# Nanobody mutations against a Kribbella polyketide cyclase

Target, a polyketide cyclase from Kribbella: MTAHQTFTVRHVLEVPPAQVFWAFADPAAKAAWSLGPADWKPHYELDLRVGGHEIFSGGPPGGEVHTIEARYLDVVADERIIYAYDVRVDDTRAVAALATIQFTPTPPGTTITWTEQAAFLHDGDHSLFQRHLRNVVRSLARYLAPA

Starting nanobody, numbered sequentially like the target: QVQLQESGGGLVQAGGSLRLSCAASGNISSIEYMGWYRQAPGKERELVASIFSDGDTNYADSVKGRFTISRDNAKNTVYLQMNSLKPEDTAVYYCAALDESDLGGPAAFIRTLDYWGQGTQVTVSS

Predicted structure:
């Protein structure tokens, strides 16, 4: 049976919305905070525009290959990103989802509101998905923090 | 390198209680996630309860209010207190764990868990 969940992570970042948006739009920046372990040897492509794609492929050495394919549906500079994506493990789809990311000015910084609406096609512990999103937002916050 | 050892299984009458323990040992820097899964004969293995290193917990709907997971980080041990047991709780219960180093990457949330115990039988008689 397919399971569905919606969850939201909200976090205050110490930089203005334009700099937060840049961290999503610049391929080198996005890779730096989002791709995880280098020994997964990821293939990564990013084209942040309406109709553009984001592609990740990688996985633990000697293990299964994870593939994420996303299509950007709505991009409003410095304000909002919406994309649909799926996650496959060795060609078996495990998740299909919609992500909505909003950047709200809270001077001198930004409140990021990141909502995931996911269909889970696997029977694992779905709390790992919510935990992962929190970890991704924390990684973004560390990347953007003053040195 | 990580070994998981379950204990505390057994036979109990419906309405009774059991407490399971799972101790982790070996060469592991830290354990981010520990969980209990169960498998009844002819069924798929399913999540029962899980706990993260910071104390966040999750429960299957079928056990909410009856089971409590807890964790001793200093001992790398997780406990499952099972109250108000029902015959449908009969299964082999497995402990599982995930190392902190494995939580990177955009696909980390779809994980085969790294470490599994041998399992302990829980049988609930009516």
């Amino acid at each position: 049976m397919t399971a569905h969940q919606t969850f939201t992570v909200r976090h205050v970042l110490e930089v203005p919305p334009a700099q937060v948006f840049w961290a999503f739009a610049d391929p080198a920046a996005k890779a730096a905070w989002s791709l995880g372990p280098a020994d997964w040897k990821p293939h990564y492509e990013l084209d942040l525009r309406v109709g553009g794609h984001e592609i990740f492929s990688g996985g633990p050495p000697g293990g299964e290959v994870h593939t994420i394919e996303a299509r950007y549906l709505d991009v409003v500079a410095d304000e909002r990103i919406i994309y649909a994506y799926d996650v496959r493990v060795d060609d078996t789809r495990a998740v299909a989802a919609l992500a909505t990311i909003q950047f709200t000015p809270t001077p001198p910084g930004t409140t990021i509101t990141w909502t995931e609406q996911a269909a889970f096609l696997h029977d694992g512990d779905h709390s790992l998905f919510q935990r992962h999103l929190r970890n991704v937002v924390r990684s973004l916050a560390r990347y953007l923090a003053p040195a | 390198q990580v070994q998981l050892q379950e204990s505390g299984g057994g036979l109990v009458q419906a309405g009774g209680s059991l407490r399971l323990s799972c101790a982790a040992s070996g060469n592991i820097s830290s354990i981010e996630y520990m969980g209990w899964y169960r498998q009844a004969p002819g069924k798929e293995r399913e999540l029962v309860a899980s706990i993260f290193s910071d104390g966040d917990t999750n429960y299957a709907d079928s056990v909410k209010g009856r089971f409590t997971i807890s964790r001793d980080n200093a001992k790398n041990t997780v406990y499952l207190q099972m109250n108000s047991l029902k015959p449908e709780d009969t299964a082999v219960y497995y402990c599982a764990a995930l190392d902190e180093s494995d939580l990177g990457g955009p696909a980390a949330f779809i994980r085969t868990l790294d470490y599994w115990g041998q399992g302990t039988q829980v049988t609930v008689s009516s």

All structures and effects here were computed by comparing predicted interfaces, and none was measured.

## CDR contacts around target D125, L128 and R131

Trial 1 made Y33→H/F109→L in the starting design, the first template. Of the two, the template was the better predicted binder. In CDR1, Y33 had hydrogen-bonded to target D125 and leaned on L128, while F109 in CDR3 lay against target V95, L128, F129 and H132. Smaller side chains may have covered these surfaces less well, but the variant could not be placed reliably.

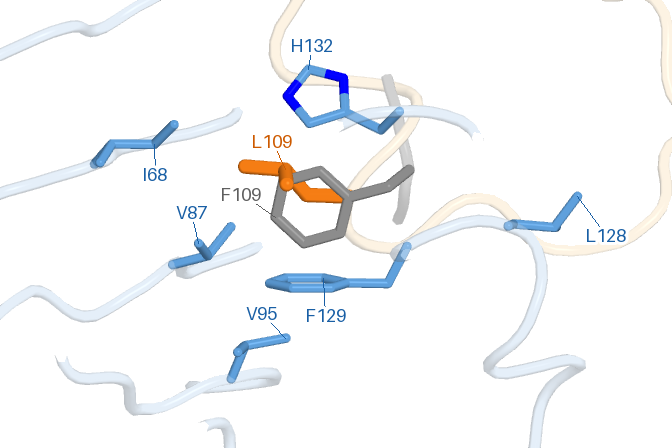
F109→L with target V95, L128, F129 and H132; close-ups show old side chains gray, new ones orange and target residues blue. In every panel, a dashed line is a polar contact in that particular model; the text counts only contacts that most of the models share.

In trial 2, L98→P/L103→F behaved in the model much like the template, which stayed. In CDR3, P98 met target R131, and F103, like the leucine, only skimmed the target. The binder shifted, and its E32 traded a salt bridge with target R131 for one with R134, perhaps an even exchange.

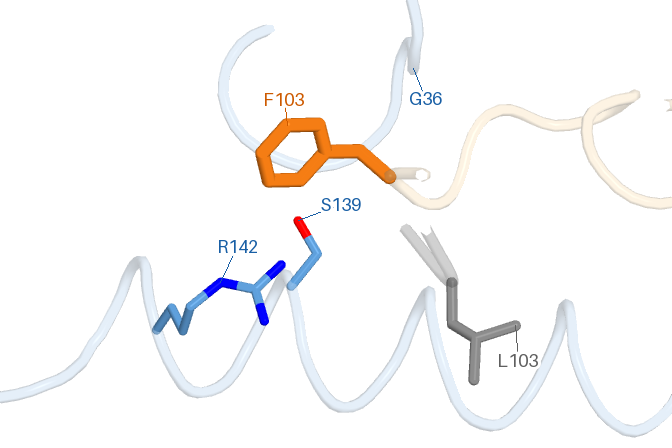
L103→F with target G36, S139 and R142, the old binder overlaid on the new pose.

For trial 3, Y33→W/F52→V/L103→F, the model returned impaired binding and no dependable pose. Tryptophan lacked the hydroxyl of Y33, and valine removed the CDR2 ring that had rested on target S127, L128 and R131. Either loss could have mattered.

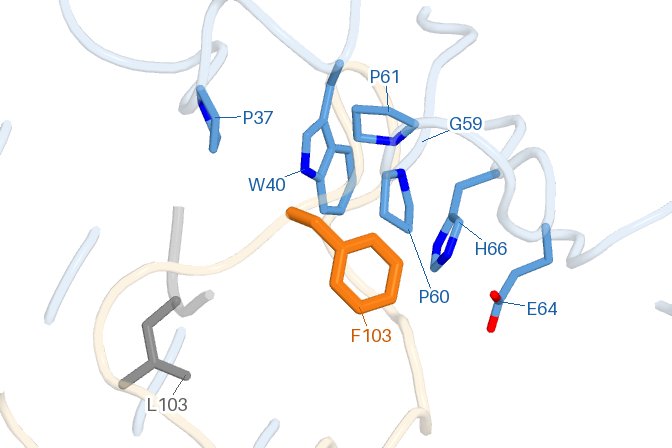
L103→F with target P37, W40 and P60, the variant overlaid on the earlier pose.

Trial 4 tested E32→K/D56→V/P106→N. Neither variant nor template was clearly the better predicted binder, so the template stayed. Both acids lost their salt bridges to target R131, and N106 gave up the proline's packing against target L35, F56 and I68. The pose moved, and the contacts did not explain the tie.

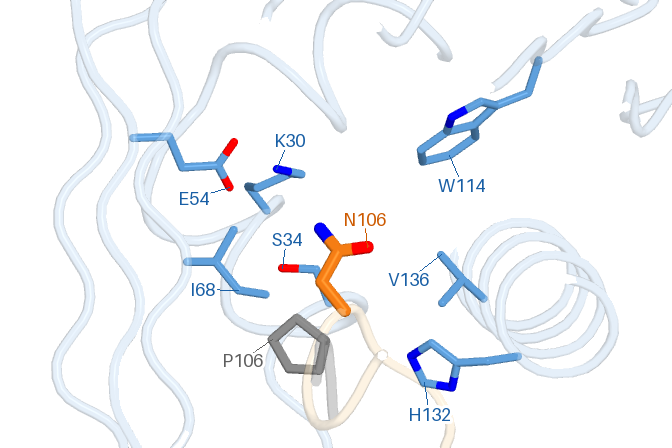
P106→N with target S34, E54, I68 and H132.

## CDR3 around target W40 and H132

In trial 5, G104→N/A107→R behaved as an improved binder in the model and became the template. A107 had contacted target H66 and I68, whereas the longer arginine reached target Y83, packing against it and forming a hydrogen bond. That reach may have helped, though its effect was inseparable from that of N104, which only brushed target G36, P37 and N135.

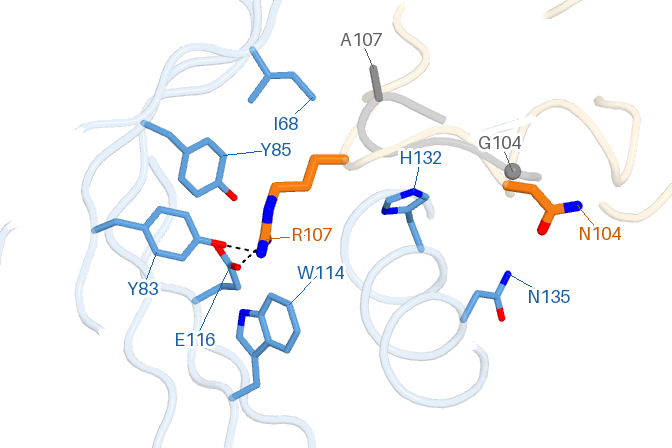
A107→R/G104→N with target I68, Y83, Y85 and N135.

For trial 6, D56→E/S101→K/L103→I, the model indicated improved binding, and all three mutations were carried forward. E56 kept the salt bridges that D56 was by then making with target R131 and R134. K101 added one to target D39, where serine had merely grazed P37. I103 settled against target L128, R131 and H132, which leucine had hardly met, and binder D102 gained a hydrogen bond to target W40. Charge pairing and closer packing plausibly both contributed.

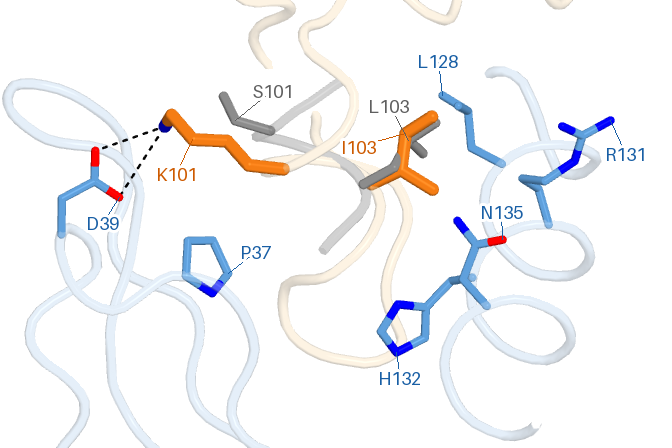
L103→I/S101→K with target D39, L128, R131 and H132.

Trial 7 made E32→D/P106→G/F109→G. The variant was the better predicted binder and replaced the template. D32 retained the salt bridge to target R131. The glycines surrendered packing, from position 106 on target W40 and F56 and from 109 on target H122 and L128. However, the G106 backbone hydrogen-bonded to target H132, and binder N104 closed on target N135. A more flexible loop may have seated better.

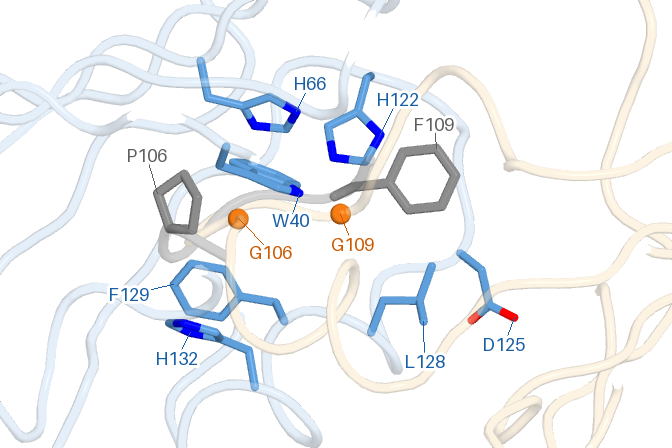
F109→G/P106→G with target W40, H122, L128 and H132.

In trial 8, F52→D/D102→V/N104→V behaved as a severely compromised binder in the model, with no trustworthy placement. Aspartate put a charge where F52 had covered target L128. The valine side chains could not supply the hydrogen bonds that D102 and N104 had made to target W40 and N135.

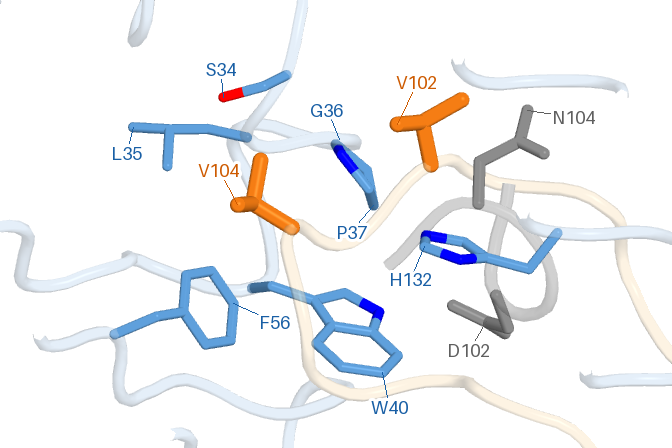
N104→V/D102→V with target P37, W40 and H132, the variant overlaid on the earlier pose.

## CDR1 and CDR2 beside target R131, with neighbouring CDR3 contacts

For trial 9, D32→W/E100→N/G109→H, the model gave greatly impaired binding. W32 lay against target L128 and R131 but lost the salt bridge, while N100 lost a faint contact with target N135. H109 pressed against target Y85, V87, F129 and H132. The pose shifted and binder K101 parted from target D39, suggesting that added bulk had displaced useful contacts.

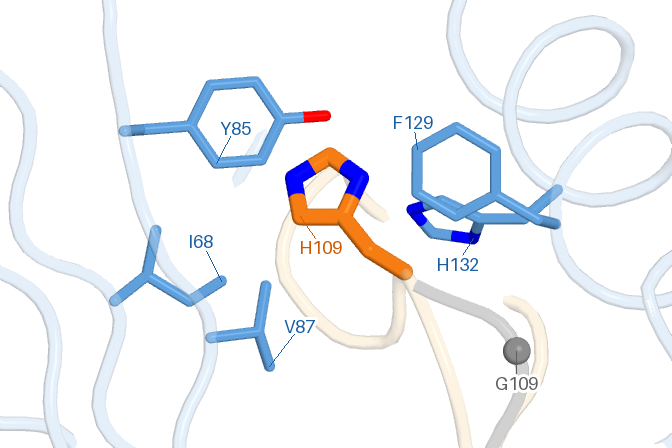
G109→H with target Y85, V87, F129 and H132, the old binder overlaid on the new pose.

Trial 10 tested Y33→G/D102→N. The template was by far the better predicted binder. Glycine abandoned the tyrosine's contacts with target D125 and L128. N102 still touched target W40 but without the hydrogen bond, perhaps because an amide accepts one less strongly than a carboxylate. In the shifted pose, binder N58 also lost its bond to target D125.

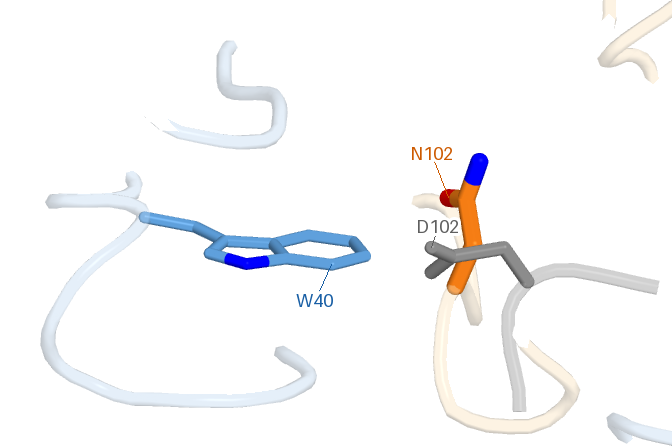
D102→N with target W40, the old binder overlaid on the new pose.

In trial 11, D32→N/F52→W/D54→P behaved as a much poorer predicted binder, and its pose was unresolved. Two acids that had paired with target R131 were removed, and the ring beside that arginine was enlarged. Lost charge, crowding or a proline-distorted CDR2 could each have been responsible.

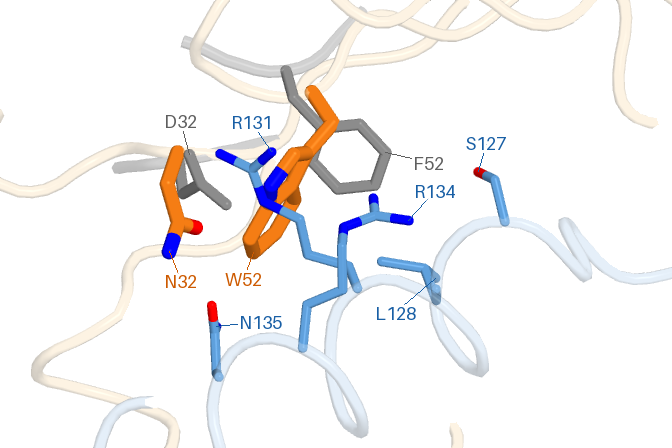
F52→W/D32→N with target S127, L128 and R131, the variant overlaid on the earlier pose.

## CDR3 between target D39 and H122

For trial 12, L98→H/D102→N/I110→Y, modelled binding fell sharply. H98 kept the leucine's contact with target L128, but N102 again lacked the hydrogen bond to target W40. Y110 lay along target H122, G124, D125 and H126, whereas isoleucine had rested on H66. The binder moved, separating its K101 from target D39 and its I103 from target L128, losses that the new packing apparently did not offset.

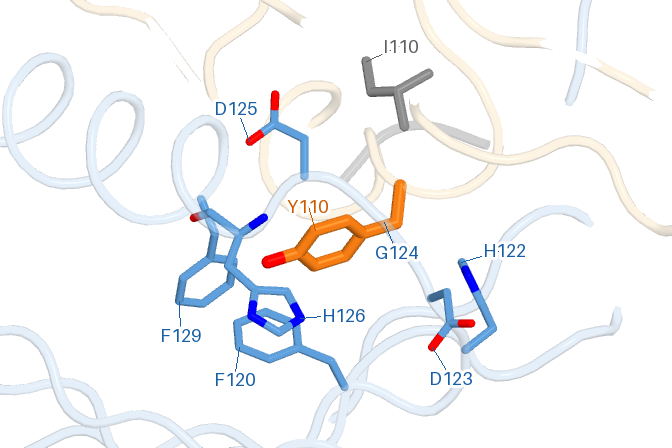
I110→Y with target H122, G124, D125 and H126.

Trial 13 made G109→S/R111→Q. Neither design was clearly the better predicted binder, and the template was retained. S109 met target V87 and Q111 met target H122, where both old residues had made only glancing contacts. Binder D102, however, came close to the like-charged target D39, which may have cancelled any gain.

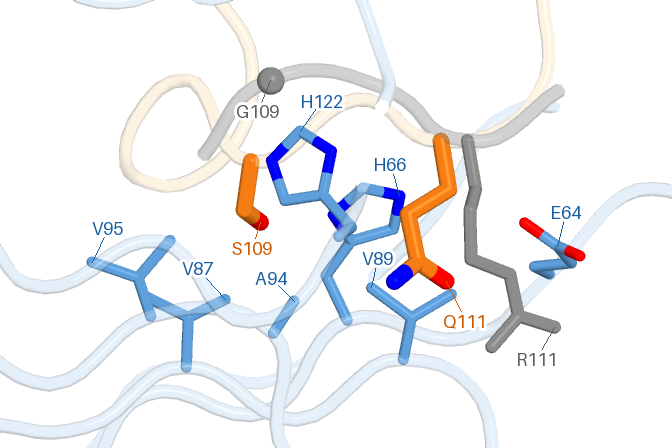
G109→S/R111→Q with target E64, V87 and H122.

In trial 14, E100→R/D102→A/L113→F behaved as a badly compromised binder in the model. R100 found no lasting partner, and F113 firmed up a marginal contact with target L128. A102 lost both the hydrogen bond and most of the packing against target W40. This was the clearest local loss, although the charge reversal at 100 could also have counted.

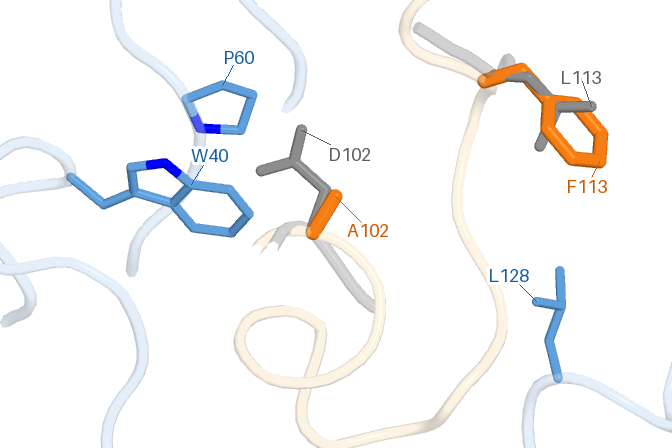
D102→A/L113→F with target W40, P60 and L128.

For trial 15, E56→R/K101→R/I103→L, the prediction was heavily impaired binding. R56 replaced salt bridges to target R131 and R134 with a positive charge next to R131. R101 kept the lysine's charge but not its bridge to target D39. L103 made a backbone hydrogen bond to target H132 yet lost the isoleucine's packing, and binder D102 lost its bond to target W40. Even the conservative mutations seemed to fit differently.

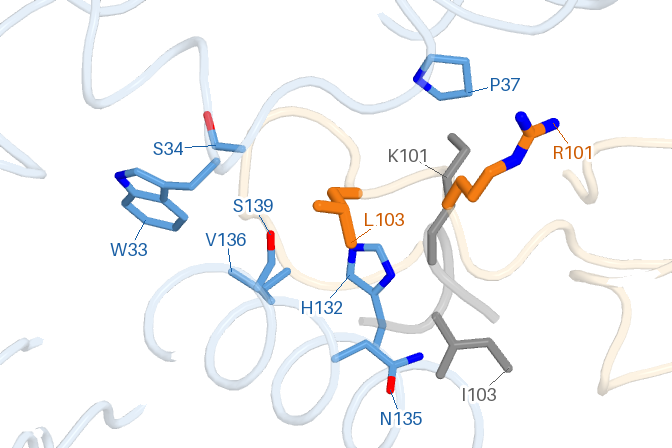
I103→L/K101→R with target P37, H132 and N135, the old binder overlaid on the new pose.

## CDR2 and the CDR3 glycines near target H132

Trial 16 tested D32→N/S50→Y/G106→R. The template was much the better predicted binder, and the variant had no credible pose. N32 removed a charge that had paired with target R131. Large side chains replaced S50 and G106, which had hydrogen-bonded to target D125 and H132 respectively, so crowding was also plausible.

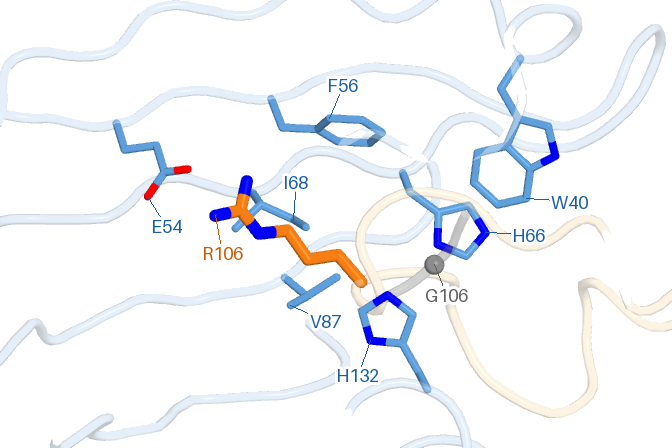
G106→R with target W40, F56 and H132, the variant overlaid on the earlier pose.

In trial 17, S53→N/G105→S/G106→S behaved as a weaker predicted binder. N53 turned a slight contact with target R131 into a hydrogen bond, S105 leaned on target W40, and S106 preserved the backbone bond to target H132. Despite this, binder K101 lost its salt bridge to target D39, possibly because the serines altered the loop's shape.

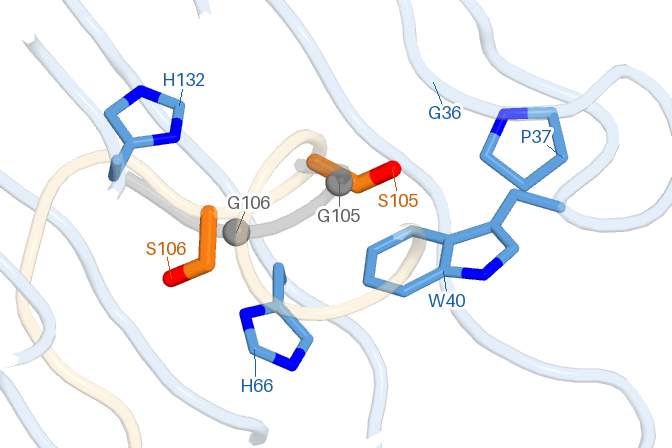
G105→S/G106→S with target P37, W40 and H132.

For trial 18, G105→T/G106→P, the model showed impaired binding. T105 rested on target W40 and took over the backbone bond to H132, while P106 lay against target L35, G36 and F56. Binder K101 lost target P37 and D39, and binder D102 lost its hydrogen bond to target W40. A stiffer loop may have pulled both out of position.

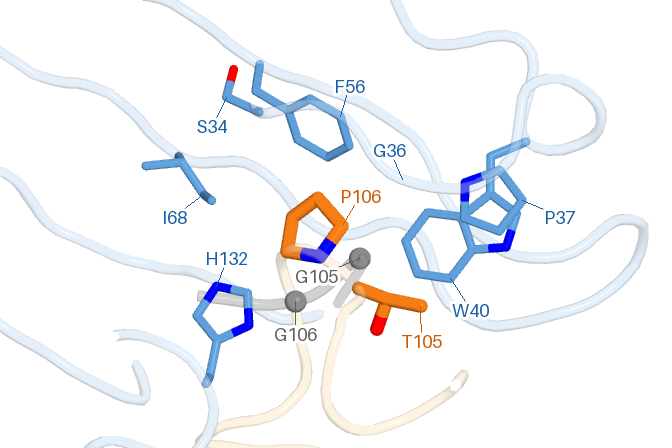
G106→P/G105→T with target G36, W40, F56 and H132.

## What the predictions favor against this target

The best design came from trial 7 and combined E32→D/D56→E/S101→K/L103→I/G104→N/P106→G/A107→R/F109→G. It was predicted to bind far better than the start, with a confidently modelled interface.

Final sequence: QVQLQESGGGLVQAGGSLRLSCAASGNISSIDYMGWYRQAPGKERELVASIFSDGETNYADSVKGRFTISRDNAKNTVYLQMNSLKPEDTAVYYCAALDEKDINGGRAGIRTLDYWGQGTQVTVSS

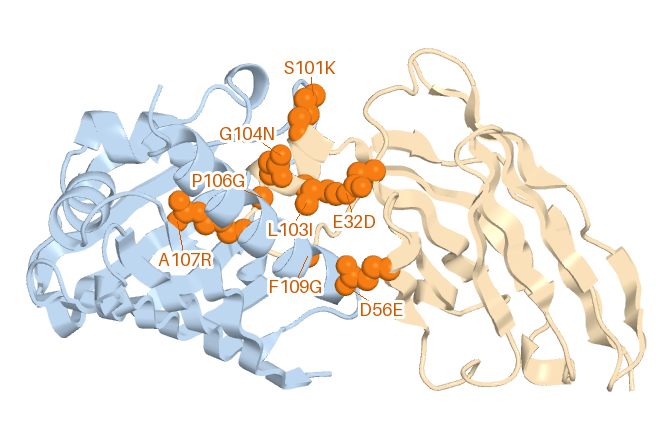
The whole final complex, with the target pale blue, the binder pale orange and side chains that differ from the start as orange spheres.

No mutation was tested alone, so these preferences are inferences. In CDR1 and CDR2, the predictions favored acids at 32, 54 and 56 facing target R131, with E56 also reaching R134, although an earlier template tolerated losing two of them. They also favored hydrogen-bonding Y33, S50 and N58 around target D125, and the F52 ring against target L128. Every variant that changed Y33 or F52 fared worse.

In CDR3, they favored lysine at 101 for target D39, aspartate at 102 for target W40, isoleucine at 103 for target L128, R131 and H132, and asparagine at 104 for target N135. Glycines suited 105 and 106, and glycine or serine suited 109. In the final model, binder R107 paired with target E54 despite nearby K30, while binder A108 rested on target V87 and V95, and binder I110 on target H66.

The predictions argued against replacing D102, against putting a positive charge at 56 beside target R131, and against added CDR3 bulk or stiffness that gained local packing while costing the bonds to target D39 or W40.